# Side-chain preferences at a nanobody interface with a DUF3850 protein

The target is a DUF3850 domain-containing protein, possibly represented here by a single domain. The site spans a short helix, several strands and the adjoining loops, and the binder is a nanobody (VHH).

Target sequence: MEHFLKIQPQYFEEVRNGNKSFEIRKNDRDFKVGDTLYLQEYNPLAQEYTGEVVKREITYITNYAQQENYIVMAIV

Starting nanobody: EVQLVESGGGVVQPGGSLRLSCAASGFAISTYIMYWYRQAAGIERELIASISHRGRIDYVKSVKGRFTISRDNSENTMYLQMNSLRAEDTGLYYCATVDMWFSDPDAFKHWGQGTLVTVSS

Structure prediction before any mutation:
């Protein structure tokens, strides 16, 4: 399954550089291990996508100690 | 318990300056993205500036060049220096933050109570 998600520019840089290898999201899309994430850089001050995208694969999921309906996804 | 307290609002003439403060407690501002919002009467809150945990700064076009966001990590306080103020800058100014792990721009935010800025001749 492929998922297209907005990501703020500050975190886009961290994911692209490899410093942030996880995402915490509301599980409104039934995310599963092996799914593909397309993280689309979105500037909330300009209210527009920048055109930058990073592709990642979900390798692990947990909801341990998260707010209701939130999950932590490891991504590579 | 995350708490944010804004101060420094007031009444100024057009072209004047104000410096707003946002004192934070319950977390270290160096680890969170911090935001300034403003709200004019009858309008939804508008995001106007942000400073990231690594120091990246962004502004909306209407304030860029006139407003400067900054922070003092030792005082756990964020600032907004507002220069060349205009009548349309009148409104209630809020600081806000999200937990450092949430990259979603629509994630839940913690808010301060706001500080009023009035620009009038």
């Amino acid at each position: 399954m492929e998922h297209f998600l907005k990501i703020q520019p500050q975190y886009f840089e961290e994911v692209r550089n490899g410093n942030k290898s996880f995402e915490i999201r509301k599980n409104d899309r039934d995310f599963k291990v092996g799914d593909t994430l397309y993280l689309q850089e979105y500037n909330p001050l300009a209210q527009e996508y920048t055109g930058e995208v990073v592709k990642r694969e979900i390798t692990y999921i947990t909801n341990y100690a998260q707010q209701e309906n939130y999950i932590v996804m490891a991504i590579v | 318990e995350v708490q944010l307290v804004e101060s420094g609002g007031g009444v100024v003439q057009p072209g004047g300056s104000l410096r707003l403060s946002c004192a934070a407690s319950g977390f270290a501002i160096s680890t969170y993205i911090m935001y300034w919002y403003r709200q004019a009467a009858g309008i939804e809150r508008e995001l106007i500036a942000s400073i990231s945990h690594r120091g990246r700064i962004d502004y909306v076009k209407s304030v860029k060049g006139r407003f400067t966001i900054s922070r003092d990590n030792s005082e756990n306080t964020m600032y907004l220096q507002m220069n060349s103020l205009r009548a349309e800058d009148t409104g209630l100014y809020y600081c806000a933050t999200v937990d450092m792990w949430f990259s979603d721009p629509d994630a839940f935010k913690h808010w301060g109570q706001g500080t009023l800025v009035t620009v009038s001749s």

Residues are numbered sequentially along each chain, not by an antibody scheme. Initially, the binder's CDR1 and CDR2 loops meet the target helix at Q10, Y11 and E14, while CDR3 reaches the target strands carrying K6, I7 and F22 to R25. All structures and effects on binding described here come from computation, not from experiment. Each candidate is made from, and compared with, the working design, meaning the best-ranked sequence up to that point.

## Around target Q8 and L45

The CDR3 substitution P105D ranks worse than the starting nanobody. The proline rests against target K6, Q8 and Y42, whereas the aspartate cannot be placed reliably. Losing a rigid, nonpolar ring probably costs more than a negative charge could gain near the lysine.

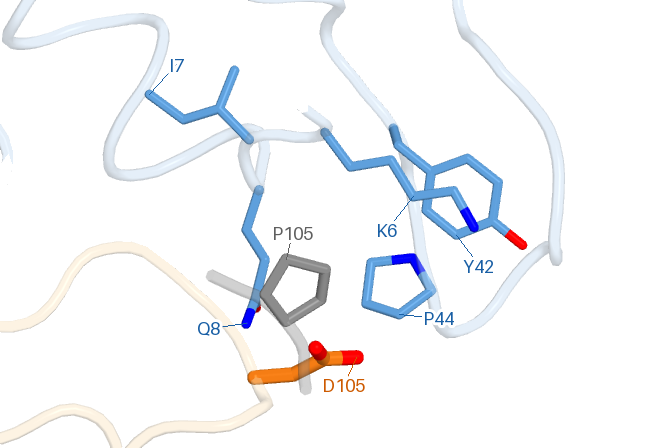
P105D beside target K6, Q8 and Y42, with the old side chain in gray, the new one in orange and target residues in blue. Only one of the repeated predictions is pictured each time, with dashes for its possible hydrogen bonds; the text counts only contacts that most of the models share.

With Y35R in CDR1, the modelled interaction gets weaker. The tyrosine forms a hydrogen bond with target Q8, and the arginine's position is uncertain. A flexible, charged side chain may be a poor substitute for a hydroxyl held in place by a ring.

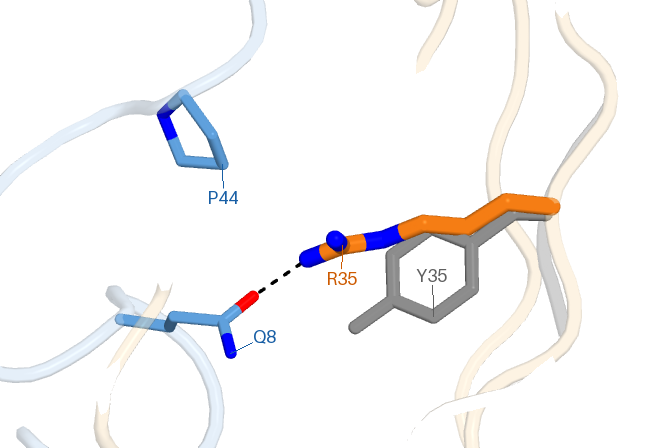
Y35R with target Q8 and P44.

D58F+M100A also ranks worse. Binder D58 in CDR2 lies against target L45, and the backbone of binder M100 in CDR3 hydrogen-bonds to target Y11. Neither replacement is modelled with confidence, and the cost cannot be divided between them.

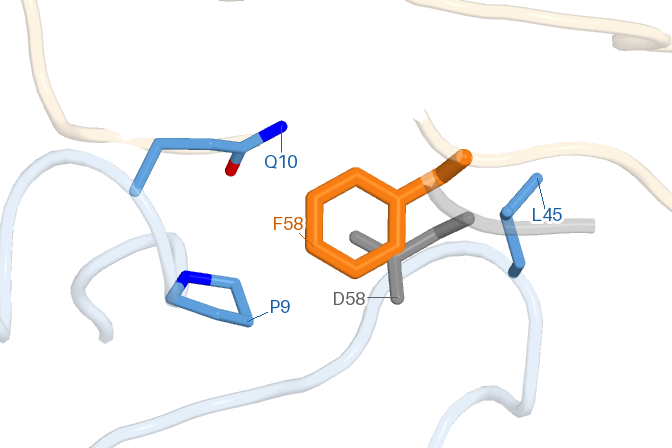
D58F with target P9, Q10 and L45.

## The CDR3 tip and neighbouring loops

W101L leaves the ranking about the same, so the starting sequence remains the working design. The tryptophan covers target F22 and I24, a hydrophobic patch on a strand. Leucine might serve that patch comparably, although its placement is too doubtful to confirm this.

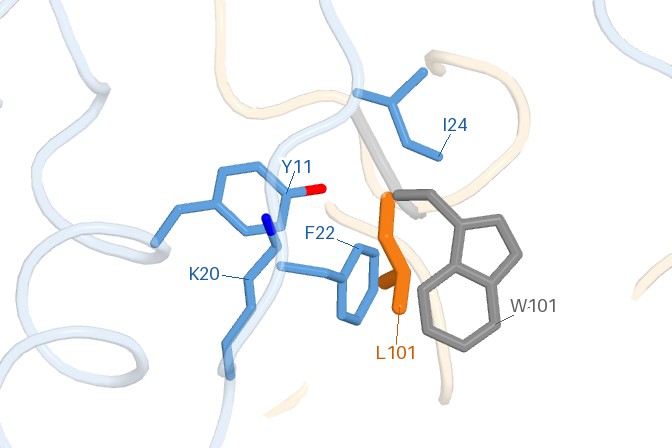
W101L with target Y11, K20, F22 and I24.

The candidate carrying D58E ranks about level with the working design and is not retained. Aspartate's packing against target L45 gives way to a hydrogen bond from the longer glutamate to target N43. The charge is conserved, and the two contacts appear to be of similar value.

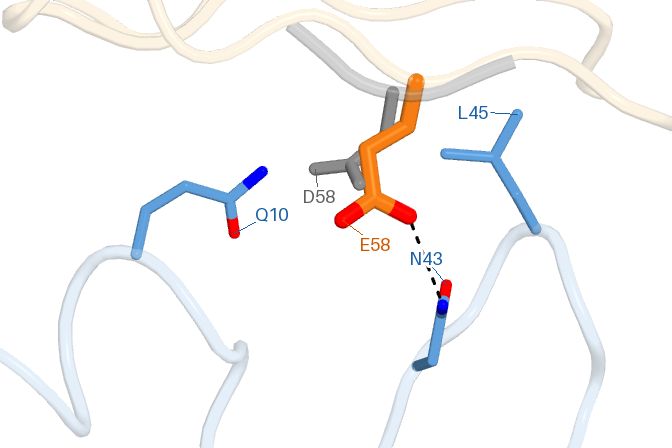
D58E with target Q10, N43 and L45.

F102I+S103T makes no appreciable difference and is likewise set aside. Binder F102 leans on target I24. Binder S103 sits against target I7 and Y11, pairs its backbone with that of Q8, and hydrogen-bonds to E23 and R25. The new contacts are uncertain, but keeping a hydrophobic residue beside a small hydroxyl-bearing one may explain the tolerance.

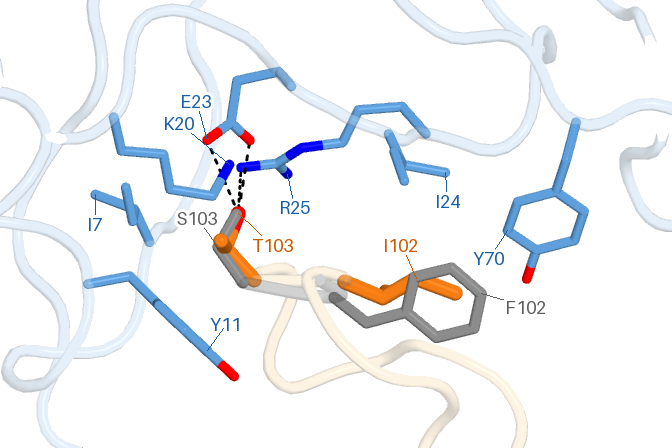
F102I+S103T with target I7, Y11, E23, I24 and R25.

I33Q+S103K weakens the modelled interaction. Binder I33 in CDR1 offers a nonpolar surface to target Q10 and Y11, which glutamine would make more polar, while lysine would bring a long, charged chain into the serine's closely surrounded position. Either could be responsible, and neither has a dependable placement.

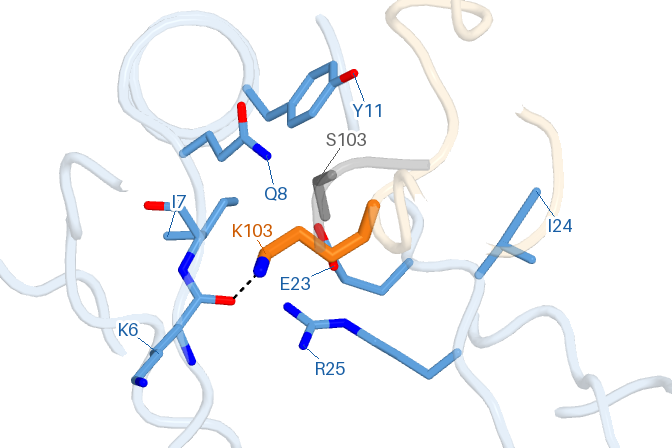
S103K with target I7, Q8, Y11, E23 and R25.

## The flanks of CDR3

Y32R+F108Y ranks better and becomes the working design. Binder position 32 makes no persistent target contact before or after. F108 has none either, but the new tyrosine lies against target Q67 and hydrogen-bonds to it. Meanwhile, binder M100 loses its backbone bond to target Y11, and binder W101 leaves target I24. The added hydroxyl is a plausible source of the gain, though no candidate isolates it.

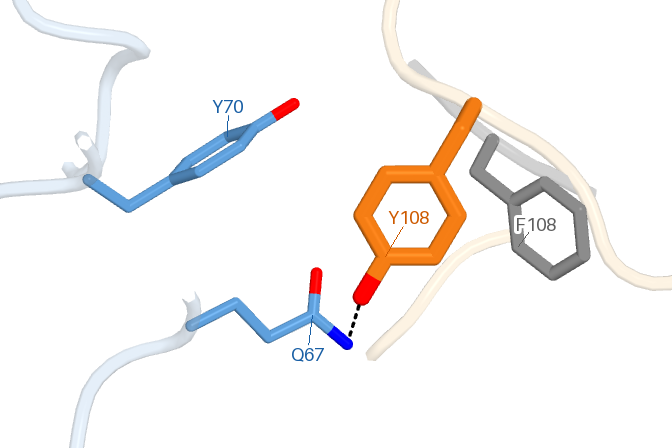
F108Y with target Q67 and Y70.

With M100P, the modelled interaction gets stronger, and the substitution is carried forward. The methionine by now has no stable target contact, and proline only grazes target Y11 and I24. The adjacent binder W101, however, gains packing against target Y11. Proline restricts the backbone, so it may act by holding the loop in a shape that presents the tryptophan well.

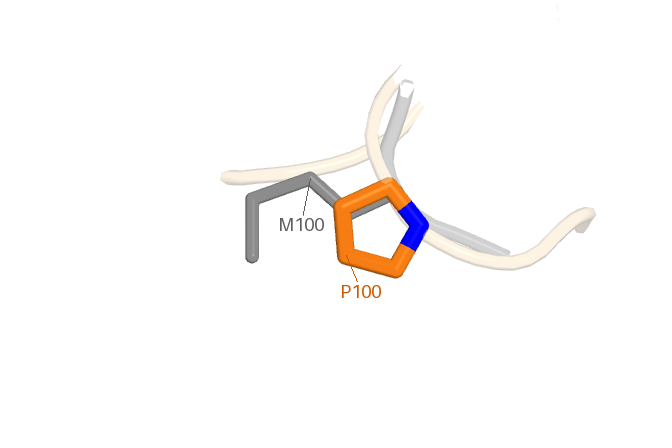
M100P, with no target residue near enough to be drawn.

P105D+Y108F ranks far worse. In the working design, P105 contacts target K6, I7, Q8, Y42 and P44, while Y108 now only brushes target Q67 and Y70. The replacements cannot be located with confidence. Since P105D was unfavourable alone, it probably contributes here, and removing the tyrosine hydroxyl may add to the loss.

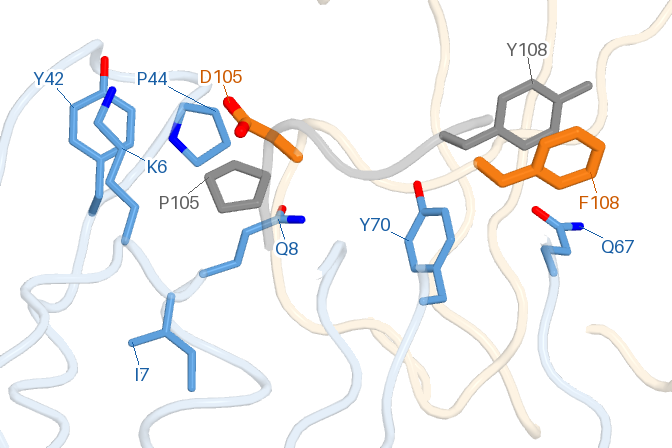
P105D+Y108F with target K6, Q8, Y42, P44, Q67 and Y70.

## Around target Y11 and the interface rim

For W101D+S103Q, the modelled interaction is much weaker. Binder W101 lies against target Y11, K20 and F22, with backbone hydrogen bonds to Y11 and K20. Aspartate loses the Y11 packing and the K20 bond. At binder position 103, glutamine keeps most of the serine's contacts, but exchanges the bond to target R25 for bonds to K20 and the I24 backbone.

Elsewhere, binder R56 gains contact with target Q10, and binder D106 forms a salt bridge with target K6. These additions apparently fail to offset the loss of aromatic packing, crowding by the glutamine, or both.

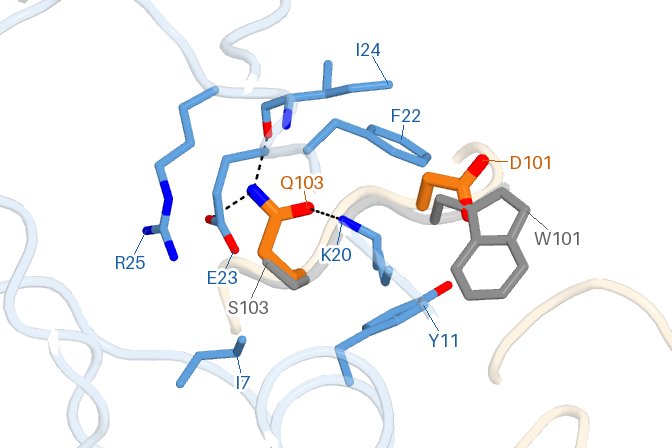
W101D+S103Q with target Y11, K20, F22, E23 and R25.

I33V ranks far below the working design. Valine touches target Q10 and Y11 just as isoleucine does, although the backbone bond from binder W101 to target Y11 disappears. The shorter side chain may fill the space against the helix less well, but the contacts do not account for so large a drop.

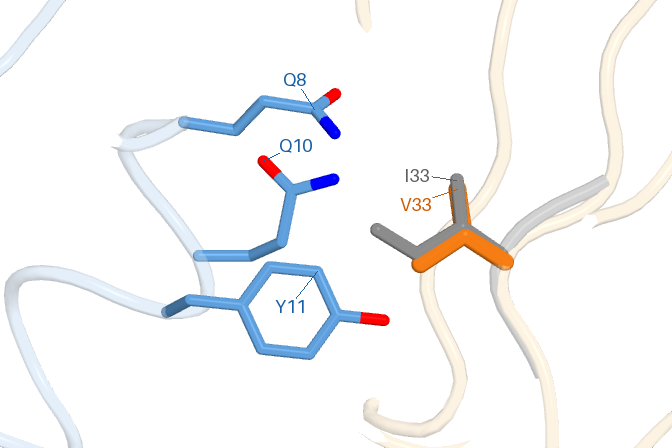
I33V with target Q8, Q10 and Y11.

Y59E+S103W greatly weakens the modelled interaction. Binder Y59 in CDR2 only skims target L45, whereas binder S103 is bonded to target Q8, E23 and R25. Neither new side chain has a reliable position. An indole ring seems too bulky for the serine's place, though the added charge at 59 may also matter.

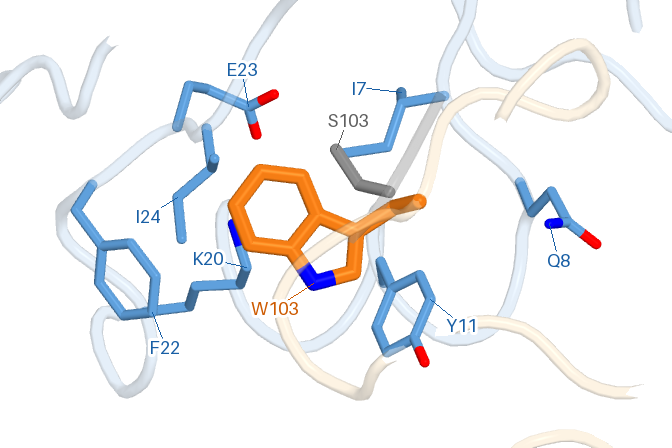
S103W with target I7, Q8, Y11 and E23.

The candidate with Y59F+A107L also ranks far worse. Phenylalanine keeps the tyrosine's marginal contact with target L45, and leucine just reaches target Y70, where alanine had no lasting contact. Binder D106 gains a salt bridge to target K6, while binder R56 loses its packing against target P9. These modest changes leave the result largely unexplained.

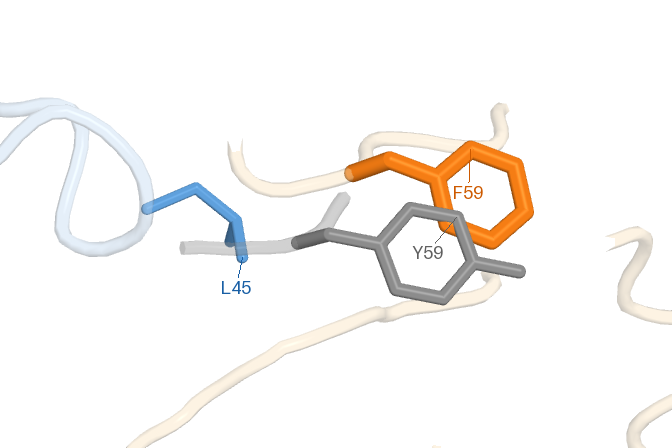
Y59F with target L45.

S103Y on its own makes the modelled interaction much weaker. The serine fits between target I7 and Y11 while bonding to E23 and R25, and no convincing arrangement emerges for tyrosine. As both carry a hydroxyl, size is the likely difficulty, consistent with the paired candidates that put lysine, glutamine or tryptophan here.

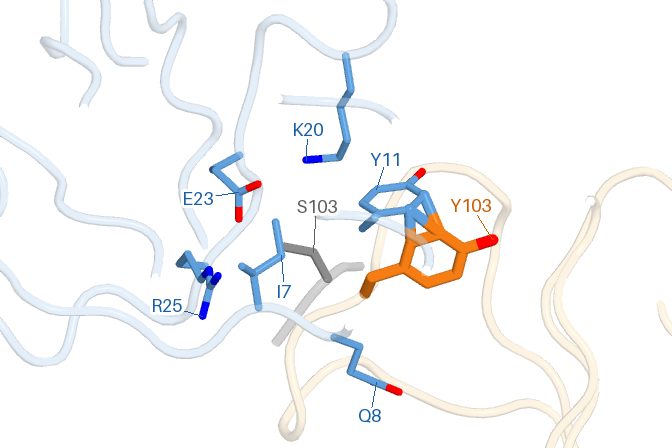
S103Y with target I7, Y11, E23 and R25.

## The CDR3 base and the surrounding contacts

V98T+D99N ranks better, and both substitutions enter the working design. Binder position 98 has no sustained target contact in either form, and asparagine at 99 gives up the aspartate's hydrogen bond to target Q67. In CDR2, binder H53 gains a hydrogen bond to target E14. The benefit may therefore be indirect, through the seating of the loops, and cannot be assigned to either substitution alone.

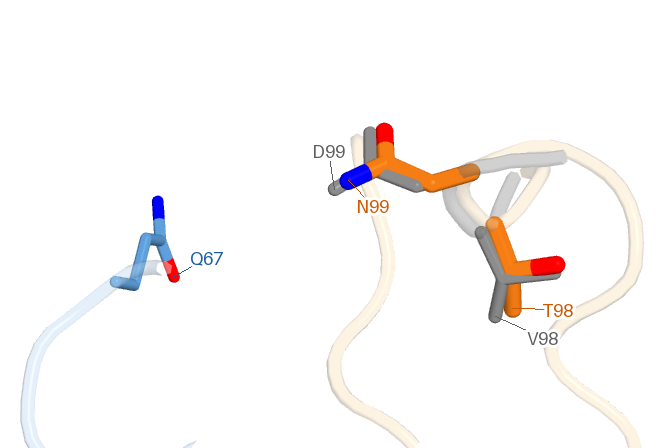
V98T+D99N with target Q67.

With I33L the ranking is essentially unchanged, and isoleucine stays. Leucine preserves the packing against target Q10 and Y11, binder S103 gains a backbone bond to target Q8, and binder W101 loses its backbone bond to target Y11. That same loss accompanied I33V, so it is unlikely to explain the valine result by itself. Side-chain volume, which leucine conserves, may matter more.

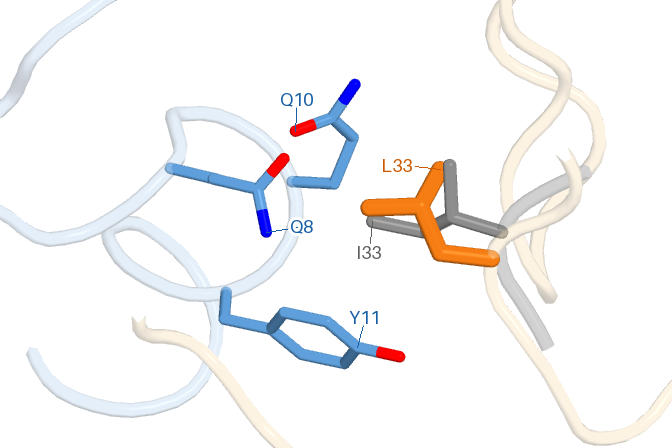
I33L with target Q8, Q10 and Y11.

D58I+P105W ranks far worse. It replaces the aspartate beside target L45 and the proline against target K6, Q8 and P44, and the resulting geometry is uncertain. Tryptophan may disturb a compact turn, in keeping with the decline of every candidate lacking P105, but D58I could share the cost.

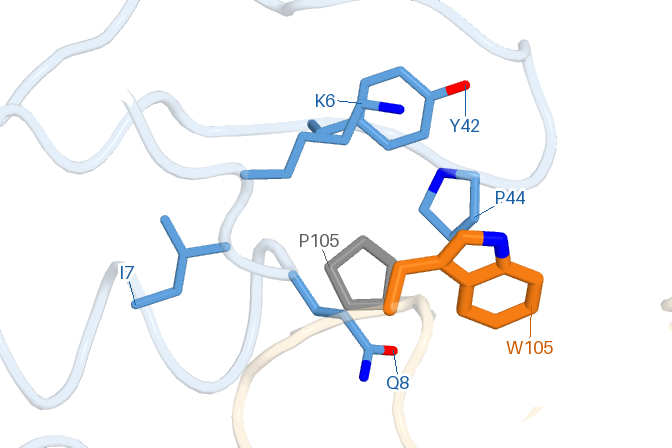
P105W with target K6, Q8, Y42 and P44.

## The interface as a whole

The best-ranked design carries Y32R+V98T+D99N+M100P+F108Y. It ranks far better than the starting nanobody, and its interface is predicted with moderate confidence.

Final nanobody: EVQLVESGGGVVQPGGSLRLSCAASGFAISTRIMYWYRQAAGIERELIASISHRGRIDYVKSVKGRFTISRDNSENTMYLQMNSLRAEDTGLYYCATTNPWFSDPDAYKHWGQGTLVTVSS

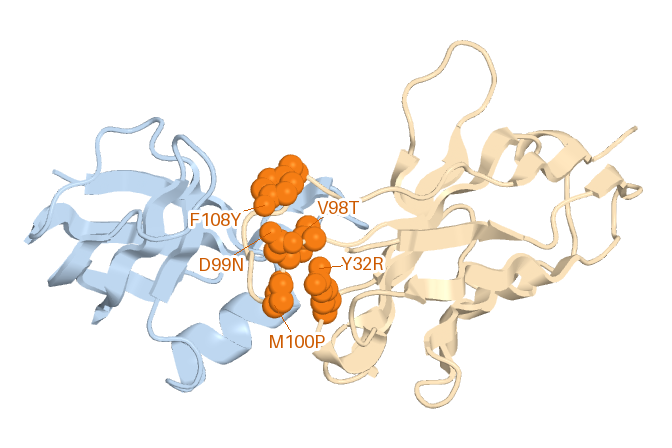
The final complex, with the target in pale blue, the binder in pale orange and side chains that differ from the start as orange spheres.

The predictions favour a binder whose CDR3 residues 101 to 105 carry the interface. Position 103 suits a small hydroxyl-bearing residue that can reach target E23 and R25, and position 105 suits proline against target K6, Q8 and P44. Positions 101 and 102 suit hydrophobic side chains facing target Y11, F22 and I24, with leucine and isoleucine, respectively, tolerated in the starting background. Around this core, the preferred binder has proline at 100, R32 together with Y108, and T98 together with N99.

In the other loops, the predictions favour isoleucine or leucine at 33 against the target helix, tyrosine at 35 for target Q8, and an acidic residue at 58 near target N43 and L45. Binder H53 and R54 supply polar contacts to target E14, although neither is varied. The clearest things to avoid are bulk at 103, loss of proline at 105, valine at 33 and arginine at 35. Aspartate at 101, hydrophobic residues at 58 and Y59F+A107L are also disfavoured, on the evidence of paired substitutions only.